# Reshaping a minibinder for Hymenobacter arsenate reductase

The target is arsenate reductase from Hymenobacter.

Target sequence: MKAEMKILVLCTGNSCRSQMLHGYLQQLIPAAQVYSAGVETHGLNPRAVQVMAEDGVDISRHTSNLATEYAAVPFDYVLTVCDHARETCPVLPGAATARRLHHSFPDPAQATGSEADILEAFRATRNQIRAYATDFSRTYRPQPGHTAA

Starting binder sequence: MKEKDLNLTEEEREKIAEEYMEEMKKYLREVLKEEGLEEREDIVEEIMEAMGKEMYKKMKRILKKKGLKELKKFYEFQKLLYREVLKKKLKQ

In silico complex, binder last:
Amino acid sequence: MKAEMKILVLCTGNSCRSQMLHGYLQQLIPAAQVYSAGVETHGLNPRAVQVMAEDGVDISRHTSNLATEYAAVPFDYVLTVCDHARETCPVLPGAATARRLHHSFPDPAQATGSEADILEAFRATRNQIRAYATDFSRTYRPQPGHTAA
Amino acid sequence: MKEKDLNLTEEEREKIAEEYMEEMKKYLREVLKEEGLEEREDIVEEIMEAMGKEMYKKMKRILKKKGLKELKKFYEFQKLLYREVLKKKLKQ
């Protein structure tokens, strides 16, 4: 089986948006190997874990990783999730032939207000990420006929 | 200083990016020398062939859009990546 697709999701700190996209892509494309990383490690954000669990996706065992850990992985796709990451993301040797895609999502970590206000910002970003991941899985999955599109 | 960065011509950005690419080659040779393997220029060439065009383009774009400070940050992270790639190739 040569259909093991490798996907890297990049953001600056690998704590919120890239972790959410990582979770949805791994769920939607079980045969893929999905990775996420940053140029810094800010730790897995507990609010990201919470809102993903509300939608049935468990990312509680994810870690926040530096892109250097995956330097030689032969990625098929590299996805950037914020404008800063797109502009300044590292050039990975394993990703020389990868398709590069970008979609900027709102940064929920910038939200202020009550805990409820902040969680709603996380949910709003999560929903945008879910929609993107769903569209990605339909477009780039090698076997689209297996999904309930 | 930032004003100077924003006023660079495309030719000036190309020259700066070329200088950083030469600095990266020098850096990789220094890493090889630290490992006692300065004769392995083939590894430097392989890395630069695989990644060099993309790194060059990215550096010009960063310089144009973000300025020299951000280019330097990008370059320092790239050095970490290239060092890791070199170490893995040496184990092959």
């Amino acid at each position: 089986m040569k259909a093991e697709m490798k996907i890297l999701v990049l953001c600056t700190g690998n704590s919120c948006r890239s972790q959410m996209l990582h979770g949805y892509l791994q769920q939607l494309i079980p045969a893929a190997q999905v990775y996420s990383a940053g140029v810094e490690t800010h730790g897995l954000n507990p609010r990201a874990v919470q809102v993903m669990a509300e939608d049935g996706v468990d990312i509680s065992r994810h870690t926040s990783n530096l892109a250097t850990e995956y330097a030689a992985v032969p990625f098929d796709y590299v996805l950037t999730v914020c404008d800063h990451a797109r502009e300044t993301c590292p050039v990975l040797p394993g990703a020389a032939t990868a398709r590069r895609l970008h979609h900027s999502f709102p940064d929920p970590a910038q939200a202020t207000g009550s805990e409820a206000d902040i969680l709603e910002a996380f949910r709003a970003t999560r929903n945008q990420i879910r929609a993107y991941a769903t569209d990605f899985s339909r477009t780039y999955r090698p076997q689209p006929g297996h999904t309930a599109a | 200083m930032k004003e100077k960065d924003l006023n660079l011509t495309e030719e000036e950005r190309e020259k700066i990016a070329e200088e950083y690419m030469e600095e990266m080659k020098k850096y990789l040779r220094e890493v090889l020398k630290e490992e006692g393997l300065e004769e392995r220029e083939d590894i430097v060439e392989e890395i630069m062939e695989a990644m060099g065009k993309e790194m060059y383009k990215k550096m010009k774009r960063i310089l144009k859009k973000k300025g020299l400070k951000e280019l330097k940050k990008f370059y320092e992270f790239q050095k970490l990546l290239y060092r890791e790639v070199l170490k893995k190739k040496l184990k092959q």

All structures and binding effects described here are inferred by computation, and none has been measured.

## The hydrophobic contacts around target Pro90 and Val91

The first round makes two swaps in the binder, Met51Tyr and Phe74Leu. Met51, on helix 2, rests against target Val91 and Pro93, while Phe74, on helix 3, covers target Cys89, Pro90 and Val91. Of the variant and the parent sequence, meaning the best design so far, the parent is predicted to be by far the better binder. The variant cannot be placed reliably on the target, so neither swap can be singled out, and both are dropped.

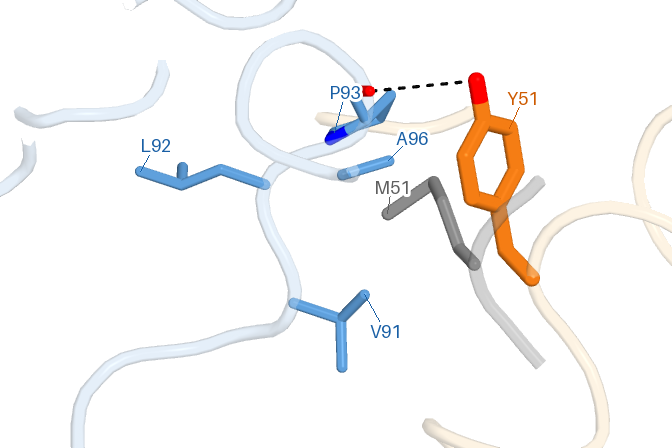
Met51Tyr beside target Val91, Leu92 and Pro93, with the old side chain in gray, the new one in orange and target residues in blue. Dashes in these pictures mark polar contacts in a single prediction; a bond that most other predictions lack is treated as absent in the text.

Round 2 pairs Glu54Arg with Phe77Trp. Binder Glu54, on helix 2, touches target Val91, and Phe77, on helix 3, lies across target Val39, Ala67, Thr68 and Pro90. Where these swaps are made, predicted affinity slips, and the parent sequence stays. No dependable bound structure emerges to show whether the reversed charge or the larger ring is responsible.

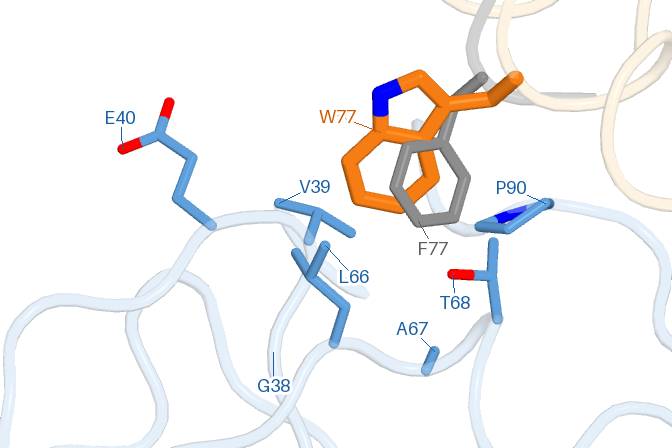
Phe77Trp with target Val39, Ala67, Thr68 and Pro90.

Round 3 combines Lys65Glu with Phe77Tyr. Binder Lys65, on helix 2, forms a salt bridge with target Glu87, and Phe77 sits against target Val39, Thr68 and their neighbors. On this prediction, the pair would make binding much weaker, and it is discarded. The variant's placement is uncertain. An acid facing Glu87 could be repelled, but the added hydroxyl could also be costly to bury.

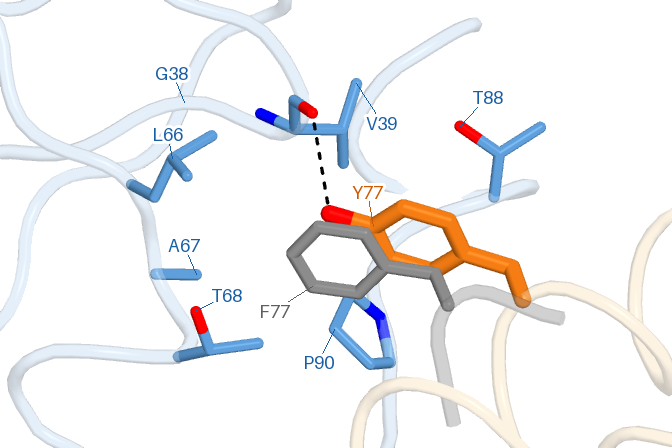
Phe77Tyr with target Val39, Leu66, Thr68 and Pro90.

## The charged edge at target Arg86 and Glu87

Round 4 tries Arg61Gln on helix 2. Binder Arg61 makes a salt bridge with target Glu87 but also lies near the positive charge of target Arg86. Judged against the parent sequence, the swap confers essentially no change in modelled binding and is not kept. Gln61 finds no lasting partner, while binder Lys66 goes from simply touching Glu87 to forming a salt bridge with it. Losing an attraction and a repulsion together, with a neighbor stepping in, plausibly evens out.

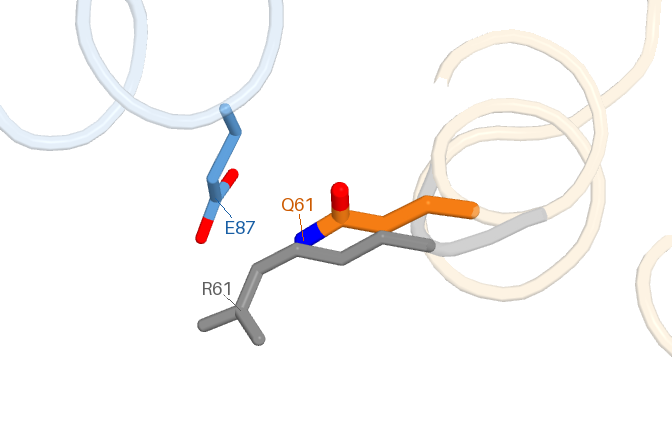
Arg61Gln with target Glu87.

Round 5 makes Met55Phe and Lys58Glu, both on helix 2. Binder Met55 only grazes target Val91, whereas Lys58 hydrogen-bonds to the backbone of target Arg86 and leans on Cys89. Of the two sequences, the parent is expected to bind far better, and it stays. The variant has no trustworthy bound arrangement. Glutamate cannot donate a hydrogen bond as lysine does, which may matter, though the new ring could share the blame.

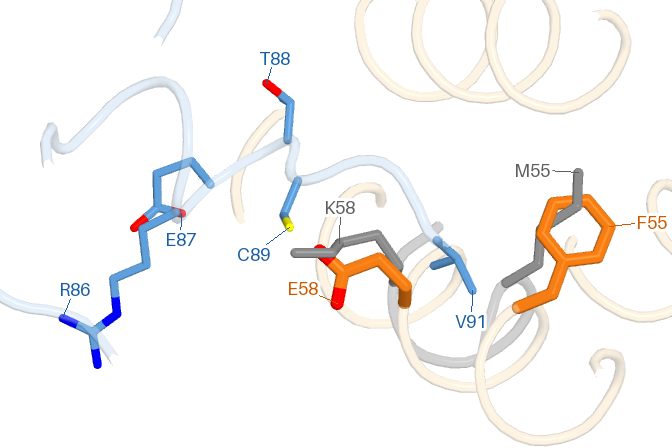
Lys58Glu and Met55Phe with target Arg86, Glu87, Cys89 and Val91.

Round 6 replaces the same lysine, with its bond to the target Arg86 backbone, through Lys58Arg. Computed affinity is roughly preserved, and the parent sequence is retained. Arg58 bonds to the backbone of target Cys89 instead and comes close to the like charge of target Arg100, while binder Arg61 is no longer near target Arg86. The variant seems to trade one backbone bond and one repulsion for another of each.

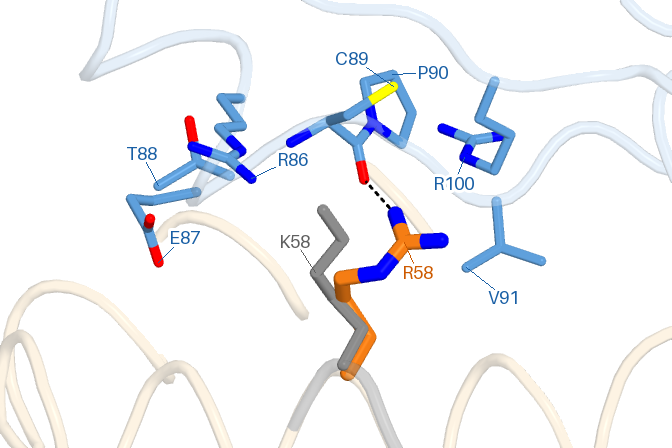
Lys58Arg with target Arg86, Cys89 and Arg100.

## Helix 3 against target Thr68 and Pro90

Round 7 brings Phe77Met and Leu81Trp. Both binder residues contact target Thr68 and Pro90, with Phe77 also reaching Val39 and Ala67, and Leu81 reaching Ala71 and Leu92. On this prediction, the swaps would weaken binding greatly, so neither is kept. Tryptophan may be too bulky at position 81, but there is no reliable complex in which to check that idea.

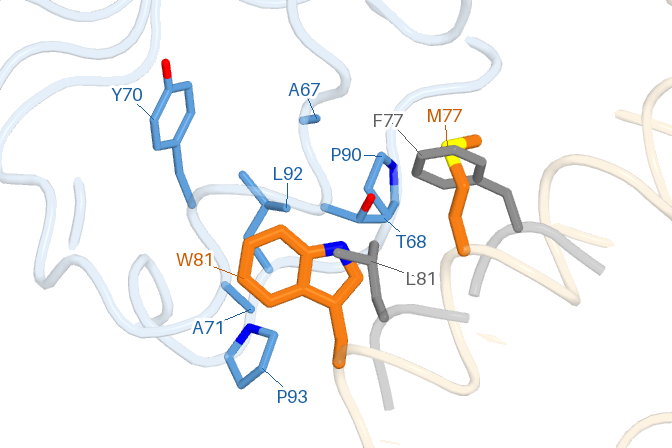
Leu81Trp and Phe77Met with target Thr68, Ala71, Pro90 and Leu92.

Round 8 makes Phe74Trp and Phe77Leu. The two old rings share target Pro90, with Phe74 extending to target Cys89 and Val91, and Phe77 toward Val39 and Thr68. Judged against the parent sequence, the pair confers improved predicted binding, and the variant becomes the new parent.

Trp74 lies against target Thr88 and Pro90 and hydrogen-bonds to the Cys89 backbone, while Leu77 meets target Val39, Leu66, Thr68 and Pro90. Elsewhere, binder Met55 settles onto target Val91, binder Lys66 bonds to target His84, and binder Lys73 pairs with target Glu40, although the Lys65 salt bridge is lost. Tryptophan likely suits this site because it offers both a broad nonpolar face and an NH group for the target's backbone.

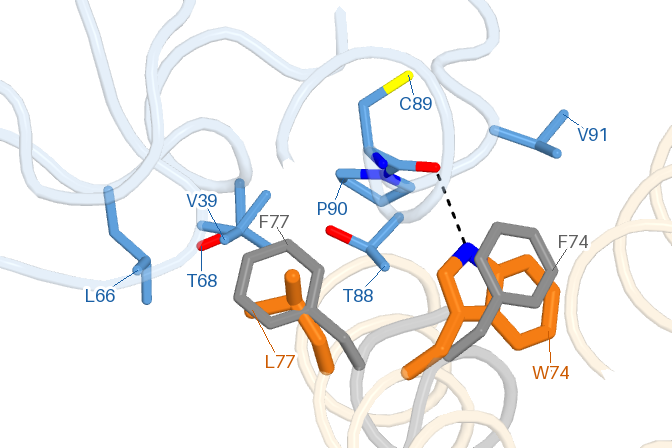
Phe77Leu and Phe74Trp with target Val39, Thr68, Thr88, Cys89 and Pro90.

Round 9 reverses one of those swaps with Leu77Phe, replacing the leucine that touches target Val39, Leu66, Thr68 and Pro90. Of the parent sequence and this variant, neither is the clearly better binder in the prediction, so Leu77 stays. Phe77 regains its original contacts, and binder Trp74 reaches target Val91. Since this variant differs from the start only by Phe74Trp, the tryptophan appears to account for the previous gain.

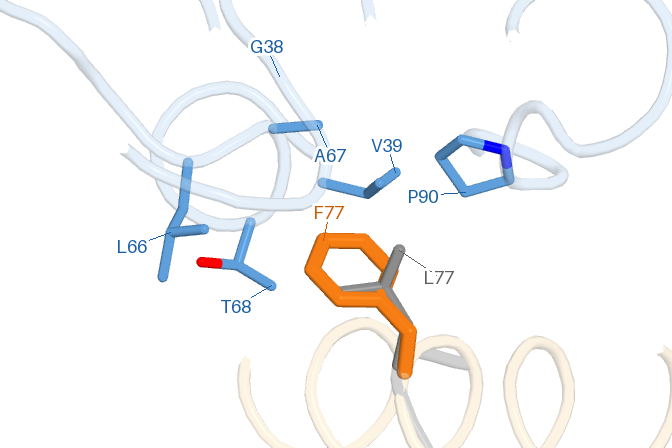
Leu77Phe with target Val39, Ala67, Thr68 and Pro90.

## The target loop from Val91 to Pro93

Round 10 combines Met51Phe with Gln78Asn. Binder Met51 touches target Val91 and Pro93, and Gln78, on helix 3, both touches Val91 and hydrogen-bonds to its backbone. With these swaps, modelled affinity climbs, and both are carried forward.

Phe51 keeps the methionine's partners, while the shorter Asn78 retains the backbone bond and rests on target Pro90. Binder Tyr82 now also bonds to the Val91 backbone, binder Trp74 gains contact with Val91, and binder Lys65 recovers its salt bridge to target Glu87. A closer fit around the loop is a reasonable inference, but the credit cannot be divided between the swaps.

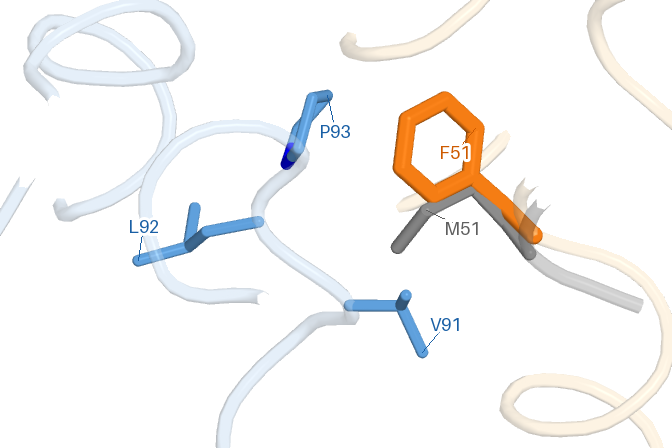
Met51Phe with target Val91, Leu92 and Pro93.

Round 11 tests Tyr82Phe on helix 3. Besides bonding to the backbone of target Val91, binder Tyr82 lies against target Pro93. On this prediction, the swap would make binding weaker, and tyrosine remains. Phe82 touches both Val91 and Pro93 but makes no hydrogen bond. The side chains differ only by a hydroxyl, so that missing bond is the likely cost.

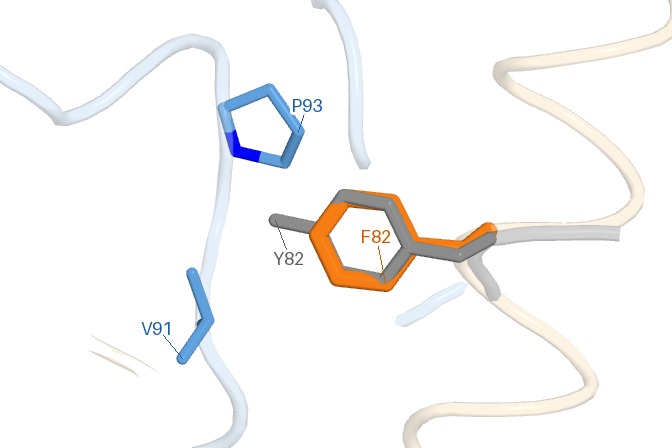
Tyr82Phe with target Val91 and Pro93.

Round 12 makes Tyr82Gln, putting a flexible amide where the tyrosine meets target Val91 and Pro93. Judged against the parent sequence, this confers greatly diminished binding in the model and is set aside. Gln82 hardly reaches Val91, and new contacts from binder Leu81 and Val85 to the target's prolines do not compensate. Together, these two rounds suggest that both parts of tyrosine matter: the ring covers the loop and holds the hydroxyl within bonding distance.

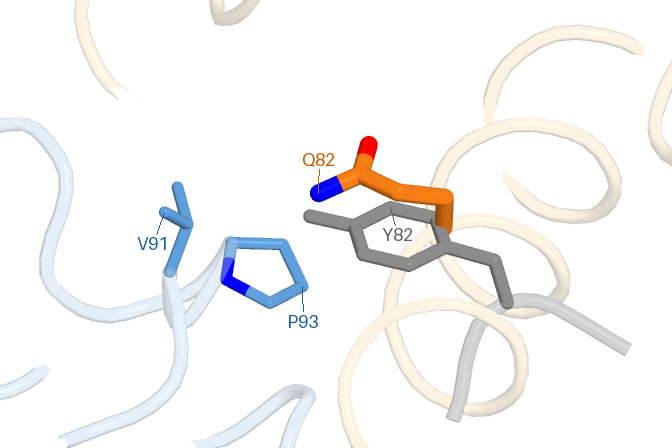
Tyr82Gln with target Val91 and Pro93.

## The target helix at His84 and Glu87

Round 13 introduces Lys66Arg on helix 2. Binder Lys66 hydrogen-bonds to target His84 and rests against Glu87. Of the two sequences, the better predicted binder is the variant, which becomes the parent sequence.

Arg66 lies against His84 and takes over the Glu87 salt bridge from binder Lys65, which still touches that glutamate. Binder Glu70 now supplies a hydrogen bond to His84. Arginine's flat, charged end can plausibly serve a ring and a carboxylate at once, leaving the histidine free to bond with another partner.

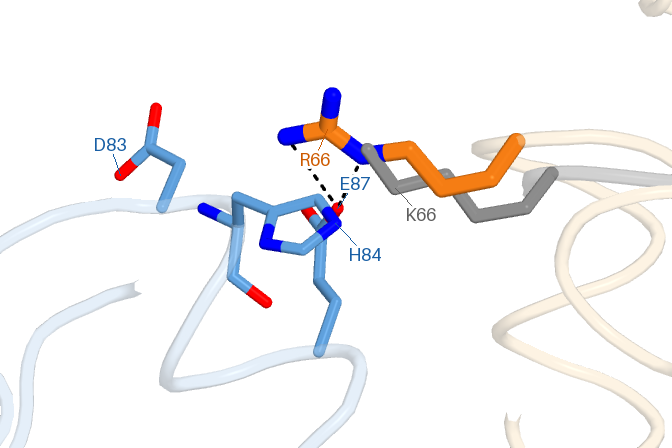
Lys66Arg with target Asp83, His84 and Glu87.

## Binder positions 77 and 81 beside target Thr68

Round 14 pairs Glu54Ala with Leu81Phe. By now binder Glu54 touches target Val91 and forms a salt bridge with Arg100, while Leu81 contacts target Thr68, Leu92 and Pro93. Where these swaps are made, predicted affinity falls steeply, and both are dropped. The variant finds no convincing position on the target. Alanine cannot keep the salt bridge and phenylalanine may crowd its site, so either could contribute.

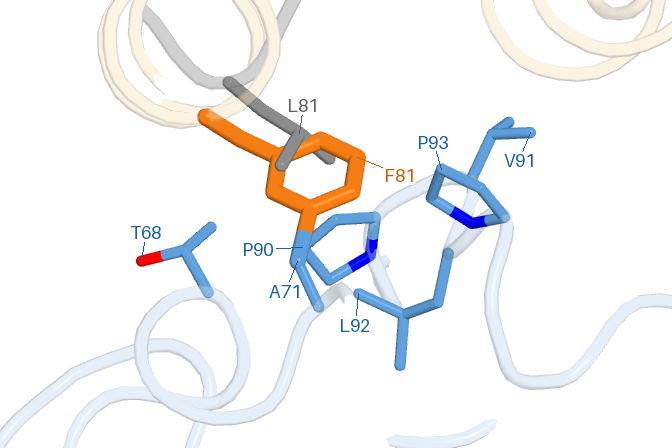
Leu81Phe with target Thr68, Ala71, Leu92 and Pro93.

Round 15 tries Leu77Phe in the current parent sequence, where binder Leu77 touches target Thr68 and Pro90. On this prediction, the swap would weaken binding, so leucine stays. Phe77 adds contacts with target Val39 and Leu66, but binder Trp74 loses its contact with Pro90. The larger ring may now unseat the tryptophan slightly. The same swap is neutral in round 9, a reminder that a side chain's effect can shift as the sequence around it changes.

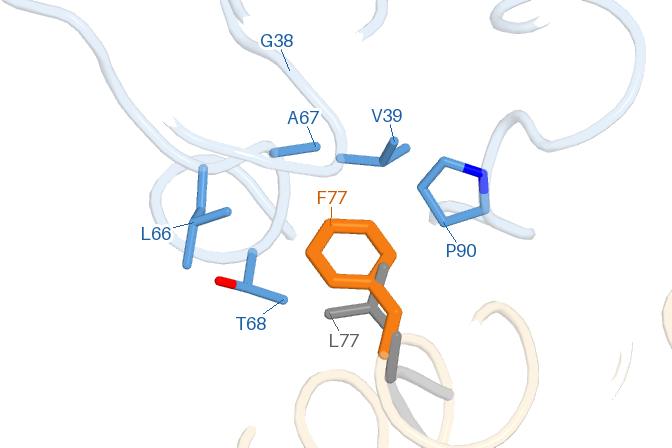
Leu77Phe with target Val39, Leu66, Thr68 and Pro90.

Round 16 joins Leu77Phe to Leu81Val. The two binder leucines share target Thr68, the first also touching Pro90 and the second Leu92 and Pro93. Judged against the parent sequence, the pair confers much poorer computed binding and is not adopted. Phe77 again reaches target Val39 and Leu66, and Val81 touches target Thr68, Pro90 and Pro93. However, binder Lys73 loses its salt bridge to target Glu40, and binder Lys65 and Asn78 lose contact with target Glu87 and Pro90, respectively. Such scattered losses suggest a shift in how the whole binder sits.

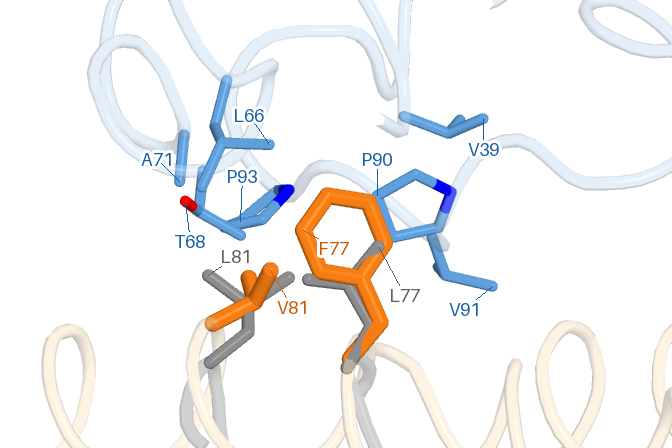
Leu81Val and Leu77Phe with target Val39, Thr68, Pro90 and Pro93.

Round 17 makes Met55Leu and Leu77Phe. Binder Met55 rests on target Val91, and Leu77 on target Thr68 and Pro90. Between parent and variant, the parent is expected to bind better and is retained. Leu55 still touches Val91 and Phe77 spreads over more of the target, but binder Phe51 loses Val91 and binder Trp74 loses Pro90. The outcome resembles that of Leu77Phe alone in round 15, so Met55Leu shows no clear effect of its own.

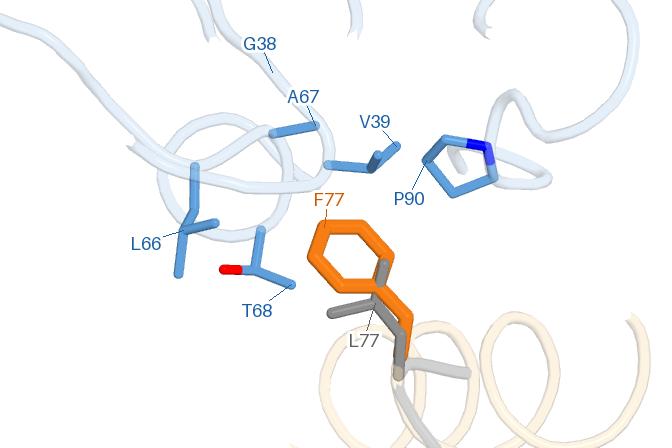
Leu77Phe with target Val39, Leu66, Ala67, Thr68 and Pro90.

Round 18 makes Leu81Val alone, shortening the side chain that meets target Thr68, Leu92 and Pro93. Modelled affinity is about preserved, and the parent sequence stays. Val81 keeps Thr68 and Pro93 and exchanges Leu92 for target Ala71. A smaller aliphatic residue thus seems acceptable here, and the large loss in round 16 probably arises from combining it with Phe77.

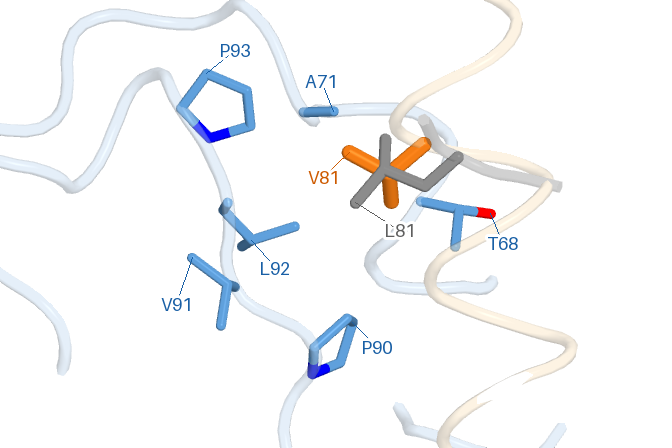
Leu81Val with target Thr68, Ala71, Leu92 and Pro93.

## The interface as a whole

The best design is the one from round 13. It carries Met51Phe, Lys66Arg, Phe74Trp, Phe77Leu and Gln78Asn, is predicted to bind far better than the start, and has a confidently modelled interface.

Final binder sequence: MKEKDLNLTEEEREKIAEEYMEEMKKYLREVLKEEGLEEREDIVEEIMEAFGKEMYKKMKRILKKRGLKELKKWYELNKLLYREVLKKKLKQ

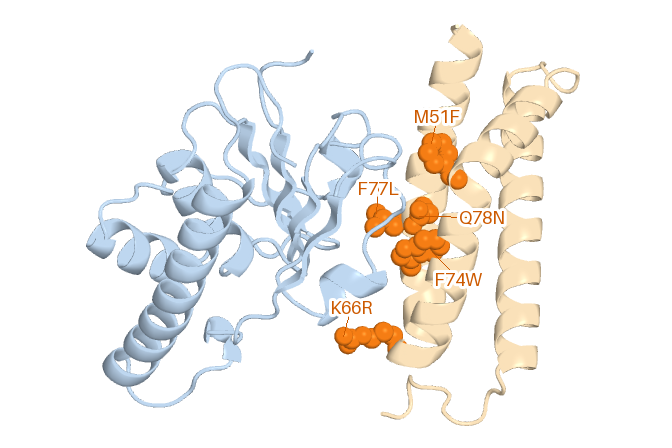
The whole final complex, with the target in pale blue, the binder in pale orange and the side chains that differ from the start as orange spheres.

The predictions favor a binder that covers the target loop from Cys89 to Pro93 with nonpolar surface while hydrogen-bonding to its backbone. Tryptophan at binder position 74 and tyrosine at 82 do both jobs and have the clearest support. Binder Phe51 and Asn78 are favored as a pair, with Met55 adding cover over target Val91. Beside target Thr68, modest aliphatic side chains fare best: leucine at binder position 77, and leucine or valine at 81.

Around that core, the predictions favor arginine at binder position 66 for target His84 and Glu87, accept lysine or arginine at 58 as a donor to the target's backbone, and tolerate glutamine at 61. Binder Glu54, Glu70 and Lys73 provide polar partners for target Arg100, His84 and Glu40, respectively, though none is tested alone.

They argue against removing the hydroxyl or ring of binder Tyr82, and against restoring Phe77 once the other swaps are in place. Aromatic residues at binder position 81, acids at 58 or 65, and replacements for Glu54 also look unfavorable, with less certainty because each appears only alongside another swap.